# Nanobody design against a Microbulbifer spore coat protein U domain-containing protein

Target, the spore coat protein U domain-containing protein from Microbulbifer: MKHLLGLGAAAALIVAGSAYAGGYEHDYGHDCYECSDSVEILLQGEIECSCEITFNAPAGYLDLNLLFSGAKGLTQVLNVDCNTDDDLQVIFESANEGYLVHQVDDTYKIPYHLLLNAANTVFGTQYAFVDGDDIDVYLDDVGTMAGIYSDTVTITVFVD

Starting nanobody, numbered sequentially: QVQLQESGGGLVQAGGSLRLSCAASGSDSPPNSMGWYRQAPGKQRELVAHSSINGNALYADSVKGRFTISRDNAKNTVYLQMNSLKPEDTAVYYCNAEGWDDDGILNDYWGQGTQVTVSS

Computed backbone of the complex, before any changes:
Amino acid sequence: MKHLLGLGAAAALIVAGSAYAGGYEHDYGHDCYECSDSVEILLQGEIECSCEITFNAPAGYLDLNLLFSGAKGLTQVLNVDCNTDDDLQVIFESANEGYLVHQVDDTYKIPYHLLLNAANTVFGTQYAFVDGDDIDVYLDDVGTMAGIYSDTVTITVFVD
Amino acid sequence: QVQLQESGGGLVQAGGSLRLSCAASGSDSPPNSMGWYRQAPGKQRELVAHSSINGNALYADSVKGRFTISRDNAKNTVYLQMNSLKPEDTAVYYCNAEGWDDDGILNDYWGQGTQVTVSS
Repeated sequence: MKHLLGLGAAAALIVAGSAYAGGYEHDYGHDCYECSDSVEILLQGEIECSCEITFNAPAGYLDLNLLFSGAKGLTQVLNVDCNTDDDLQVIFESANEGYLVHQVDDTYKIPYHLLLNAANTVFGTQYAFVDGDDIDVYLDDVGTMAGIYSDTVTITVFVD
Repeated sequence: QVQLQESGGGLVQAGGSLRLSCAASGSDSPPNSMGWYRQAPGKQRELVAHSSINGNALYADSVKGRFTISRDNAKNTVYLQMNSLKPEDTAVYYCNAEGWDDDGILNDYWGQGTQVTVSS
């Protein structure tokens, strides 16, 4: 009885208003046809940043003339396709710390560095980059011992 | 094979000017880079100027401000404008070009050289 008596008392107070108990219940004192409400729903998803780098040497290496010091052209060696319009950066890293090293005897080595748009670079340093920029190998000296000299350069392009 | 033909060398007084030209033939594509080296008697061949296909230029310190490299990719030709010539500029000047072959190998091509003599 105690639970039903509380509900019965509330119902008695509403009796005067119960005559309108039709299909319009959104707003007291107005027709529901004039009532409105709205909600905003955020639809969201993410496309992650992605870059593809290709090297314009189908053989996968550069065969350098080691008999003369100076610039050896790598111009337009990279194609970069990123799914963003943001500015790009590049880092060059050398496995042999800026040397072409003789394959058999590593005491024979040829110092070199890279140029970006004819400007000197330092391995491990970040530079502004644009697709189609010039990259050159600059041989700082010449080799004297016969044999194969090599190094591996890792070229990392990223959005900063 | 790419062939290079230099022209424009000769004898000039100190303070004078010369313009060297080098035309590349034997390929339909412009060379990846073109440049000029020089060799004086008893000395090693040294870089004078280098131009990328994009026109970025590199110069030896001894010629900066006096020499200007330019190229015409439509004609596969590189030019060296040499101003304020000095006796120490006397050398054989060699044209150099570098280009990708059909196998994707970067090849070096050299001209026969043109003599530049600067009298004091």

All structures here were predicted, and the binding outcomes were computed from them rather than measured.

## CDR2 and the target surface around Asp134

Step 1, p.Ser52Asn + p.Ile105Leu + p.Asp108Gln, gave a much poorer predicted binder than the starting design. In the original binder, Ser52 hydrogen-bonded to target Asp134, Asp108 bonded to target Asn65, and Ile105 grazed target Asp63. The variant could not be placed reliably, so contacts did not explain the drop.

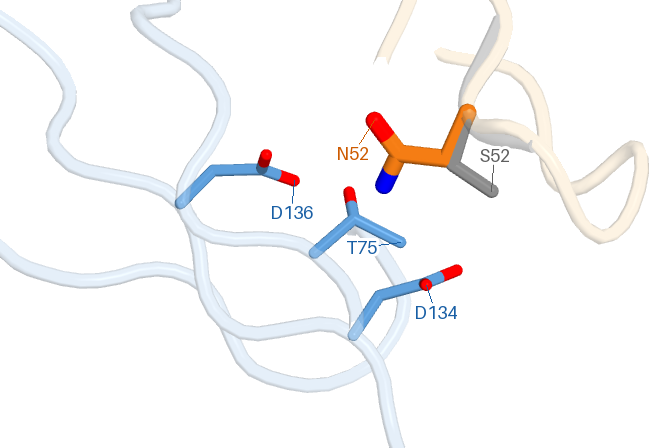
The p.Ser52Asn variant laid onto the earlier pose near target Thr75, Asp134 and Asp136, with the old side chain gray, the new one orange and target residues blue. In every panel, a dashed line is a polar contact in that particular model; the discussion ignores those that don't recur across predictions.

In step 2, p.Ile53Val + p.Asn54Arg + p.Leu58Ile made a poorer predicted binder, with no dependable pose. Binder Ile53 had rested on target Gln76, and Leu58 on target Leu115 and Tyr138. Binder Asn54 had hydrogen-bonded to the target's Gln76, Asp134 and Gly132 backbone. A long arginine may not have fitted that compact polar network, though any of the swaps could have been responsible.

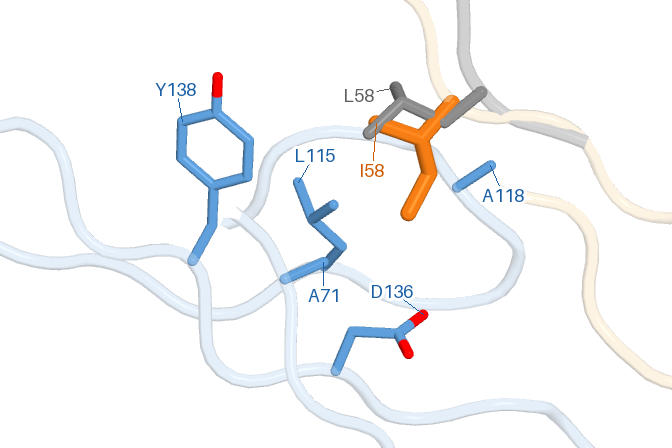
The p.Leu58Ile swap with target Leu115, Ala118 and Tyr138.

Step 3 tried p.Pro30Val + p.Leu58Tyr + p.Asp103Glu, and predicted binding was about unchanged. The binder's larger Tyr58 kept leucine's contacts and reached target Ala118, while framework Leu47 settled against target Tyr138. Binder Val30 and Glu103 only brushed the target. The extra packing brought no net gain in this combination.

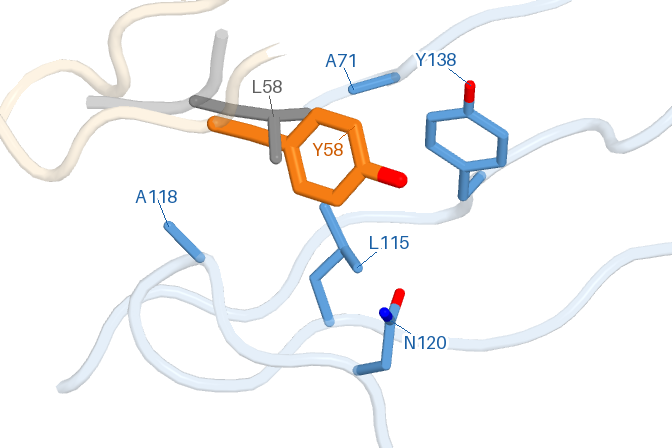
The p.Leu58Tyr swap with target Leu115, Ala118 and Tyr138.

With p.Ser33Thr + p.Ser52Asn + p.Asp108Thr, step 4 was a comparable predicted binder. Binder Asn52 kept serine's bond to target Asp134 and added one to Asp136. Binder Thr108 still bonded to target Asn65, and Thr33 grazed target Gly73. Asparagine could evidently fit at 52, so it was unlikely to be the sole cause of the loss in step 1.

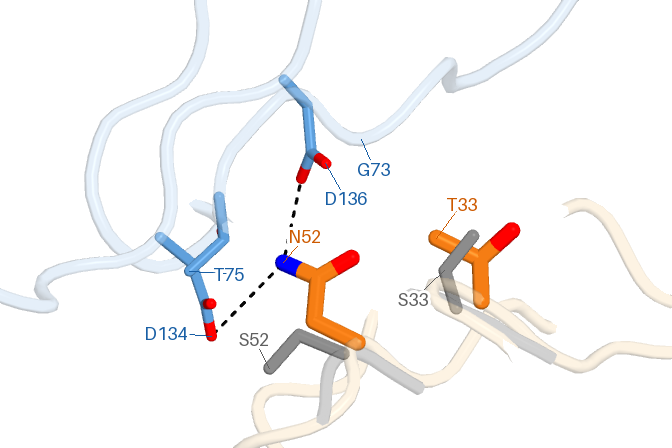
The p.Ser52Asn and p.Ser33Thr swaps with target Gly73, Thr75, Asp134 and Asp136.

Step 5 combined p.Ser33Ala + p.Ser52Glu + p.Leu58Ile into a far poorer predicted binder that lacked a reliable pose. Glutamate at binder position 52 would have put a negative charge near target Asp134 and Asp136, making repulsion a plausible cause. Isoleucine at 58, shared with step 2, was also suspect. The starting sequence remained the working design.

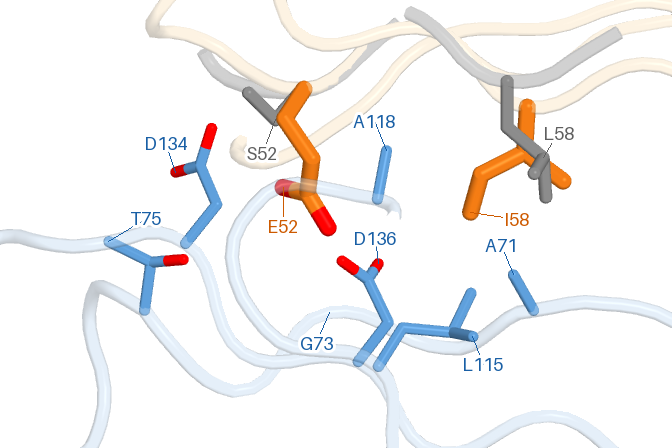
The p.Leu58Ile and p.Ser52Glu swaps with target Leu115, Ala118, Asp134 and Asp136.

## The CDR loops, from target Asp63 to Tyr138

Step 6, p.Glu98Gln + p.Gly104Glu + p.Leu106Val, was neither a better nor a poorer predicted binder. In CDR3, binder Gln98 gave up glutamate's salt bridge to target Lys72 but packed against that lysine and bonded to the target backbone at Ala71 and Gly73. Binder Val106 took over contact with target Leu62 from Trp100, and Glu104 stayed peripheral. The salt bridge appeared to be replaceable.

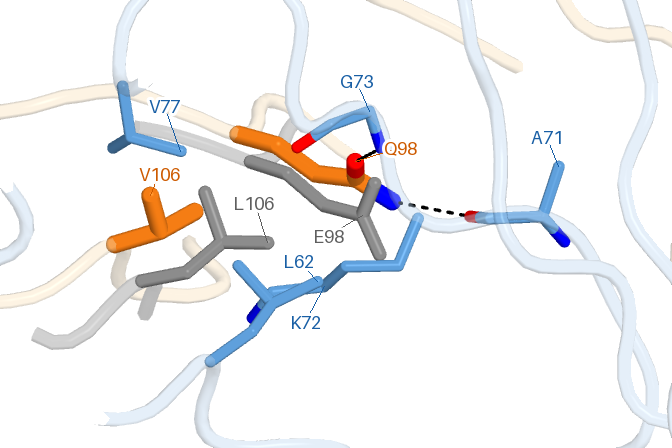
The p.Glu98Gln and p.Leu106Val swaps with target Leu62, Ala71, Lys72 and Gly73.

Step 7 introduced p.Asn32Ser + p.Asn56Phe + p.Leu58Tyr, a better predicted binder that became the working design. In CDR1, binder Ser32 kept the bond to the target's Gly73 backbone, and its own backbone bonded to target Gln76. Binder Phe56 traded hydrogen bonds with target Asn117 and Asp134 for packing against both. As in step 3, binder Tyr58 reached target Ala118 and binder Leu47 met target Tyr138. Broad aromatic cover may have suited this patch, though no swap was isolated.

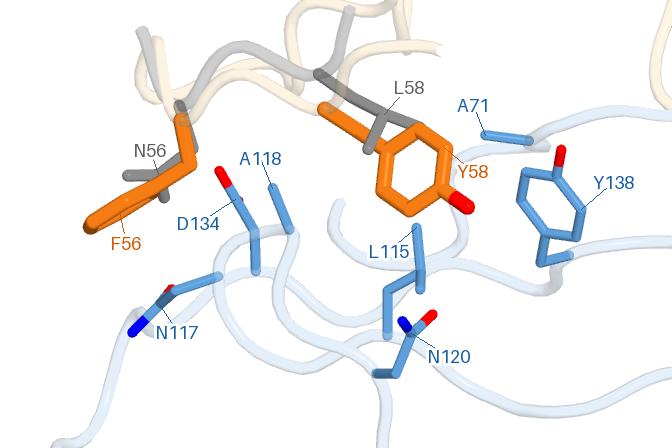
The p.Leu58Tyr and p.Asn56Phe swaps with target Leu115, Asn117, Ala118, Asp134 and Tyr138.

In step 8, p.Gly104Asp + p.Leu106Phe produced a much poorer predicted binder, whose pose was uncertain. In the working design, binder Gly104 and Leu106 both paired backbone to backbone with target Asp63, and Leu106 lay against target Leu64 and Lys72. An acid next to Asp63, or a rigid ring in leucine's space, might have upset this pairing. Glutamate at 104 had been tolerated in step 6, before the pairing was seen.

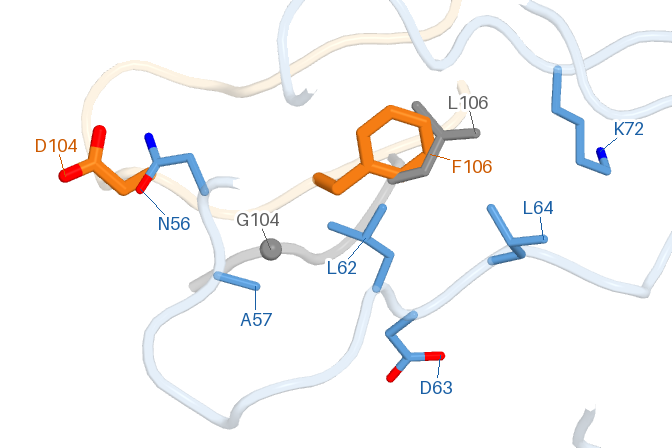
The p.Leu106Phe and p.Gly104Asp swaps laid onto the earlier pose, with target Leu62, Asp63, Leu64 and Lys72.

Step 9, p.Pro30Ile + p.Ala57Gln + p.Leu106Arg, was a far poorer predicted binder and yielded no trustworthy pose. Binder Pro30 and Ala57 had made only glancing contact, which pointed suspicion at position 106. Arginine there would have brought bulk and positive charge close to target Lys72, although a change in loop shape from the other swaps was also possible.

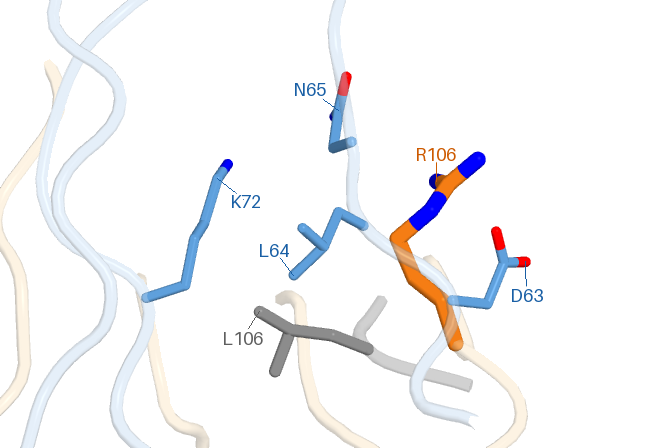
The p.Leu106Arg swap with target Asp63, Leu64, Asn65 and Lys72.

For step 10, p.Phe56Asn + p.Tyr58Phe + p.Ile105Asp, the result was a poorer predicted binder. Binder Phe58 preserved tyrosine's packing and Asn56 recovered its original hydrogen bonds. Binder Asp105, however, sat near the like charge of target Asp63, where isoleucine had packed, and binder Trp100 lost contact with target Leu64. Repulsion or the missing ring at 56 may have outweighed a new salt bridge from binder Asp108 to target Lys72.

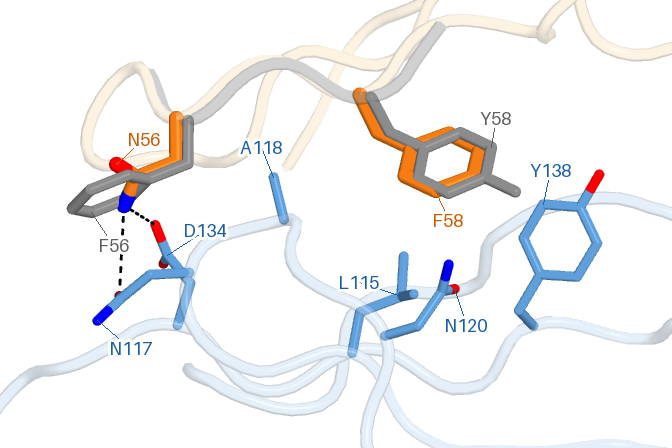
The p.Tyr58Phe and p.Phe56Asn swaps with target Leu115, Asn117, Ala118, Asp134 and Tyr138.

## CDR3 and the target loop around Leu64

Step 11 was p.Asp108Ala alone, which made a better predicted binder and was carried forward. Binder Asp108 had hydrogen-bonded to and packed against target Asn65, whereas alanine made no lasting contact. The contacts therefore did not explain the gain. Possibly the bond had not repaid the cost of partly burying a charge.

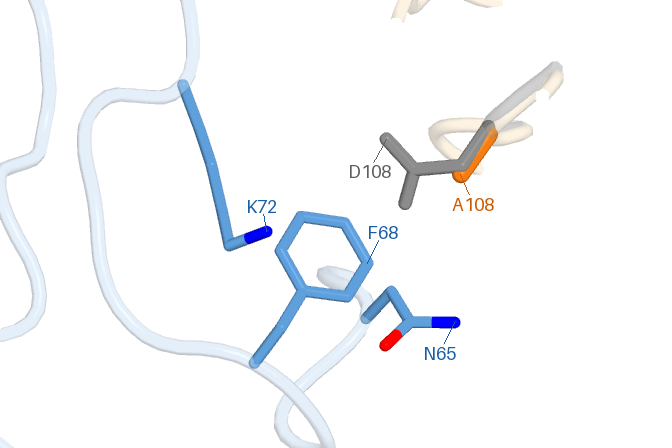
The p.Asp108Ala swap with target Asn65, Phe68 and Lys72.

With p.Gly104Tyr + p.Ile105Thr + p.Leu106Gln, step 12 gave a better predicted binder and a new working design. Where glycine had offered only backbone, binder Tyr104 spread over target Asn56, Ala57, Pro58, Leu62 and Val77, a largely nonpolar surface suited to a ring. Binder Thr105 added a hydrogen bond to target Asp63. Binder Gln106 kept leucine's packing and bonded to the target's Gly73 backbone, which binder Ser32 released. The backbone pairing with Asp63 survived, and the credit belonged to the set as a whole.

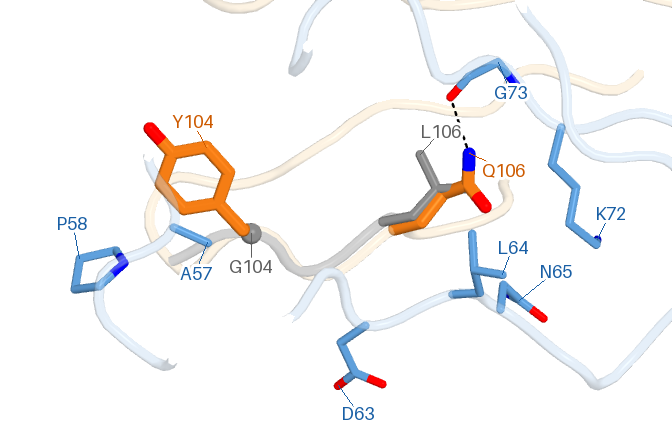
The p.Gly104Tyr and p.Leu106Gln swaps with target Ala57, Pro58, Asp63, Leu64, Lys72 and Gly73.

## CDR2 against the target strands

Step 13, p.Tyr58Met, left a poorer predicted binder. Methionine still touched target Leu115 and Tyr138 but no longer Ala118, and binder Gln106 lost its bond to target Gly73. This lone swap supported tyrosine at 58, probably because a flat ring covered the patch more fully than a flexible chain. Step 3 suggested that the benefit depended on the surrounding residues.

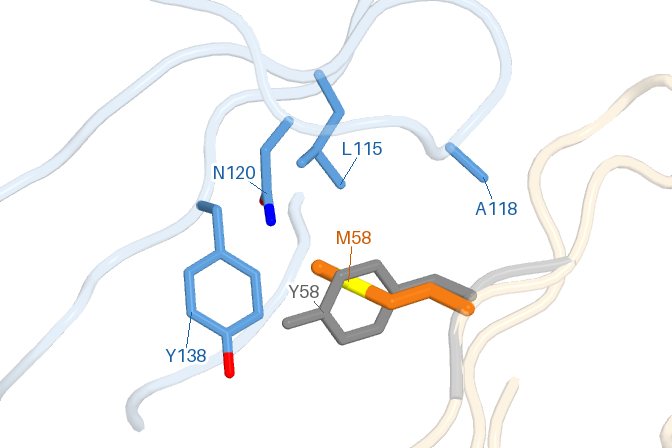
The p.Tyr58Met swap with target Leu115, Ala118 and Tyr138.

In step 14, p.His50Met resulted in a much poorer predicted binder. Binder His50 had packed against target Ala71 and Asp136 and hydrogen-bonded to that aspartate. Methionine touched only target Gly70, and binder Gln106 again lost its Gly73 bond. Leaving the target's carboxylate without this polar partner was a likely cost.

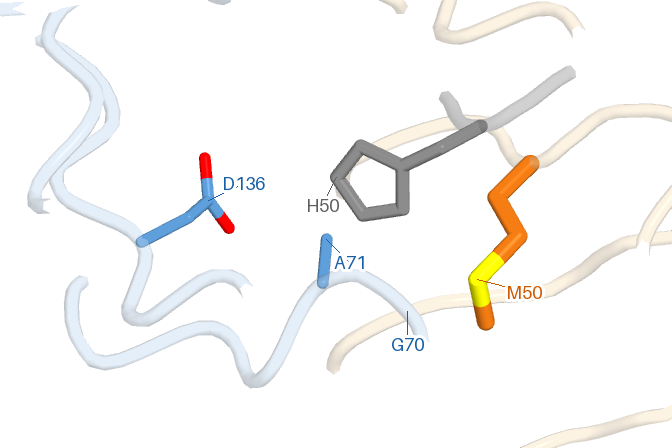
The p.His50Met swap with target Gly70, Ala71 and Asp136.

## The aromatic contacts and the target segment around Gly73

Step 15 paired p.Tyr58Leu + p.Trp100Phe and was a far poorer predicted binder, with no settled pose. Binder Trp100 had lain against target Leu62, Leu64, Leu74 and Val77 while bonding to the Gly73 backbone. Phenylalanine is smaller and lacks tryptophan's ring NH, so it probably could not do both jobs. The simultaneous loss of binder Tyr58 may have added to the drop.

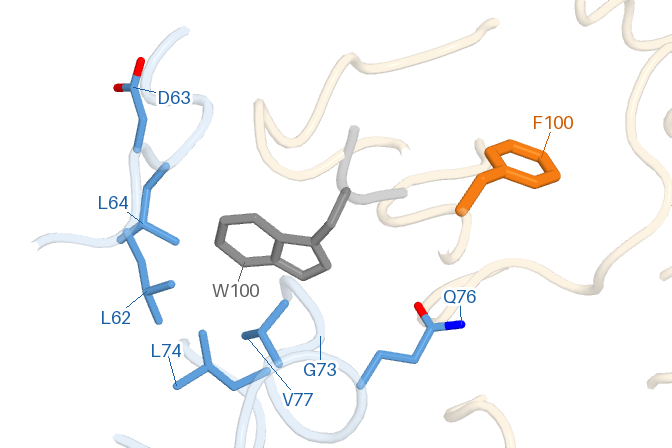
The p.Trp100Phe swap laid onto the earlier pose, with target Leu62, Leu64, Gly73, Leu74 and Val77.

Step 16, p.Pro31Phe + p.Glu98Gln, yielded a better predicted binder, and both swaps entered the working design. Binder Phe31 only grazed target Gln76, as proline had. Binder Gln98 exchanged the salt bridge for packing on target Phe68 and Lys72 and a bond to the Ala71 backbone. Binder Asn96 also reached Phe68. A neutral amide may have sat more comfortably by this ring, but Gln98 had brought no net gain in step 6, and Phe31 could have shaped CDR1.

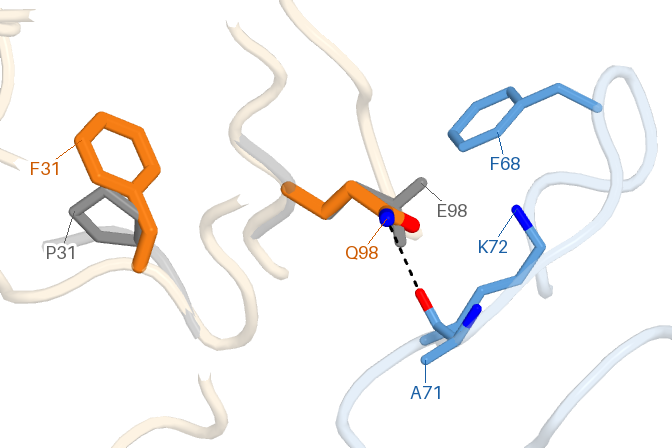
The p.Glu98Gln and p.Pro31Phe swaps with target Phe68, Ala71 and Lys72.

In step 17, p.Phe56Tyr + p.Tyr104Gly + p.Gln106Leu gave a much poorer predicted binder. Binder Tyr56 packed as phenylalanine had. Binder Gly104 kept the backbone pairing with target Asp63 but left the surface around Pro58 uncovered. Binder Leu106 could not form glutamine's bond to target Gly73, and Thr105 lost its bond to Asp63. The CDR3 reversions seemed the likelier cause, in agreement with step 12.

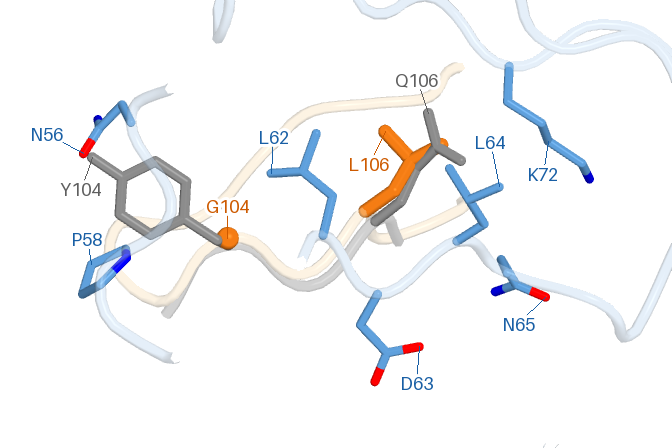
The p.Tyr104Gly and p.Gln106Leu swaps with target Asn56, Pro58, Leu62, Asp63, Leu64 and Lys72.

Step 18, p.Ser32Tyr + p.His50Asn + p.Trp100Ser, was a far poorer predicted binder that could not be positioned reliably. Serine at 100 would have vacated the target's leucine-rich patch, asparagine at 50 might have missed target Asp136, and tyrosine at 32 might have crowded target Gly73. Their shares could not be separated.

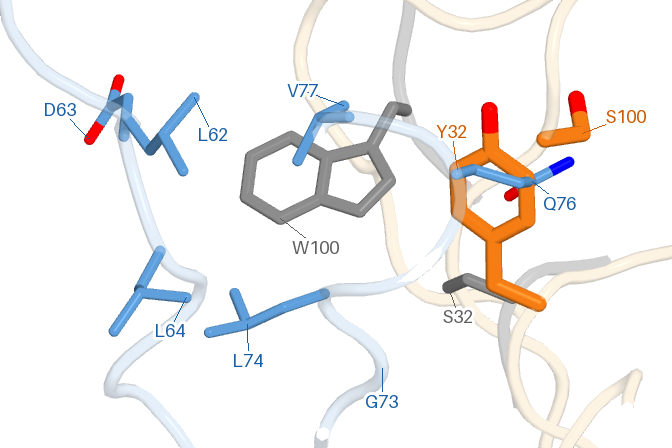
The p.Trp100Ser and p.Ser32Tyr swaps laid onto the earlier pose, with target Leu62, Leu64, Gly73, Leu74, Gln76 and Val77.

## The whole interface

The best design came from step 16 and carried the swaps of steps 7, 11, 12 and 16. It was a far better predicted binder than the start, with a confidently modelled interface.

Final nanobody: QVQLQESGGGLVQAGGSLRLSCAASGSDSPFSSMGWYRQAPGKQRELVAHSSINGFAYYADSVKGRFTISRDNAKNTVYLQMNSLKPEDTAVYYCNAQGWDDDYTQNAYWGQGTQVTVSS

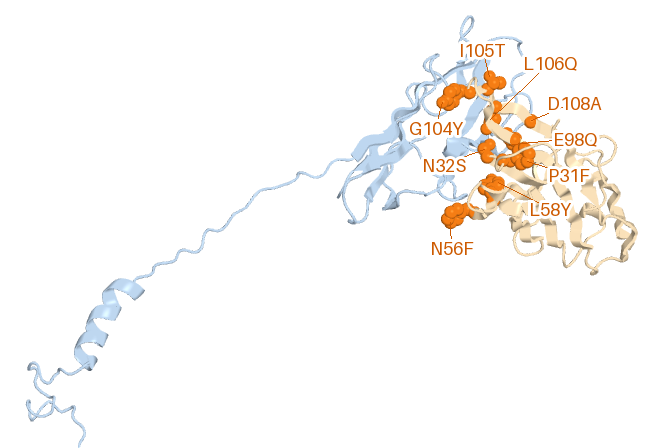
The final complex, with the target pale blue, the binder pale orange and side chains that differ from the start as orange spheres.

The predictions favored large aromatics on the target's nonpolar patches: binder Trp100 against target Leu62, Leu64, Leu74 and Val77, Tyr104 around target Pro58, and Tyr58 across target Leu115, Ala118 and Tyr138. Binder Phe56 added cover over target Asn117, while binder Tyr37, Asn96, Gln98, Ala108 and Trp110 gathered around target Phe68.

At the target's acids, they favored hydrogen-bond donors: binder His50 for Asp136, Ser52 and Asn54 for Asp134, and Thr105 for Asp63, alongside backbone pairing from 104 and 106. Neutral glutamines at binder positions 98 and 106 suited the target backbone at Ala71 and Gly73, and alanine was preferred to aspartate at 108.

The clearest things to avoid, each tested alone, were methionine in place of binder His50 or Tyr58. Combined swaps also argued, less directly, against shrinking Trp100 or Tyr104, placing phenylalanine or arginine at 106, and setting acidic side chains close to the target's aspartates.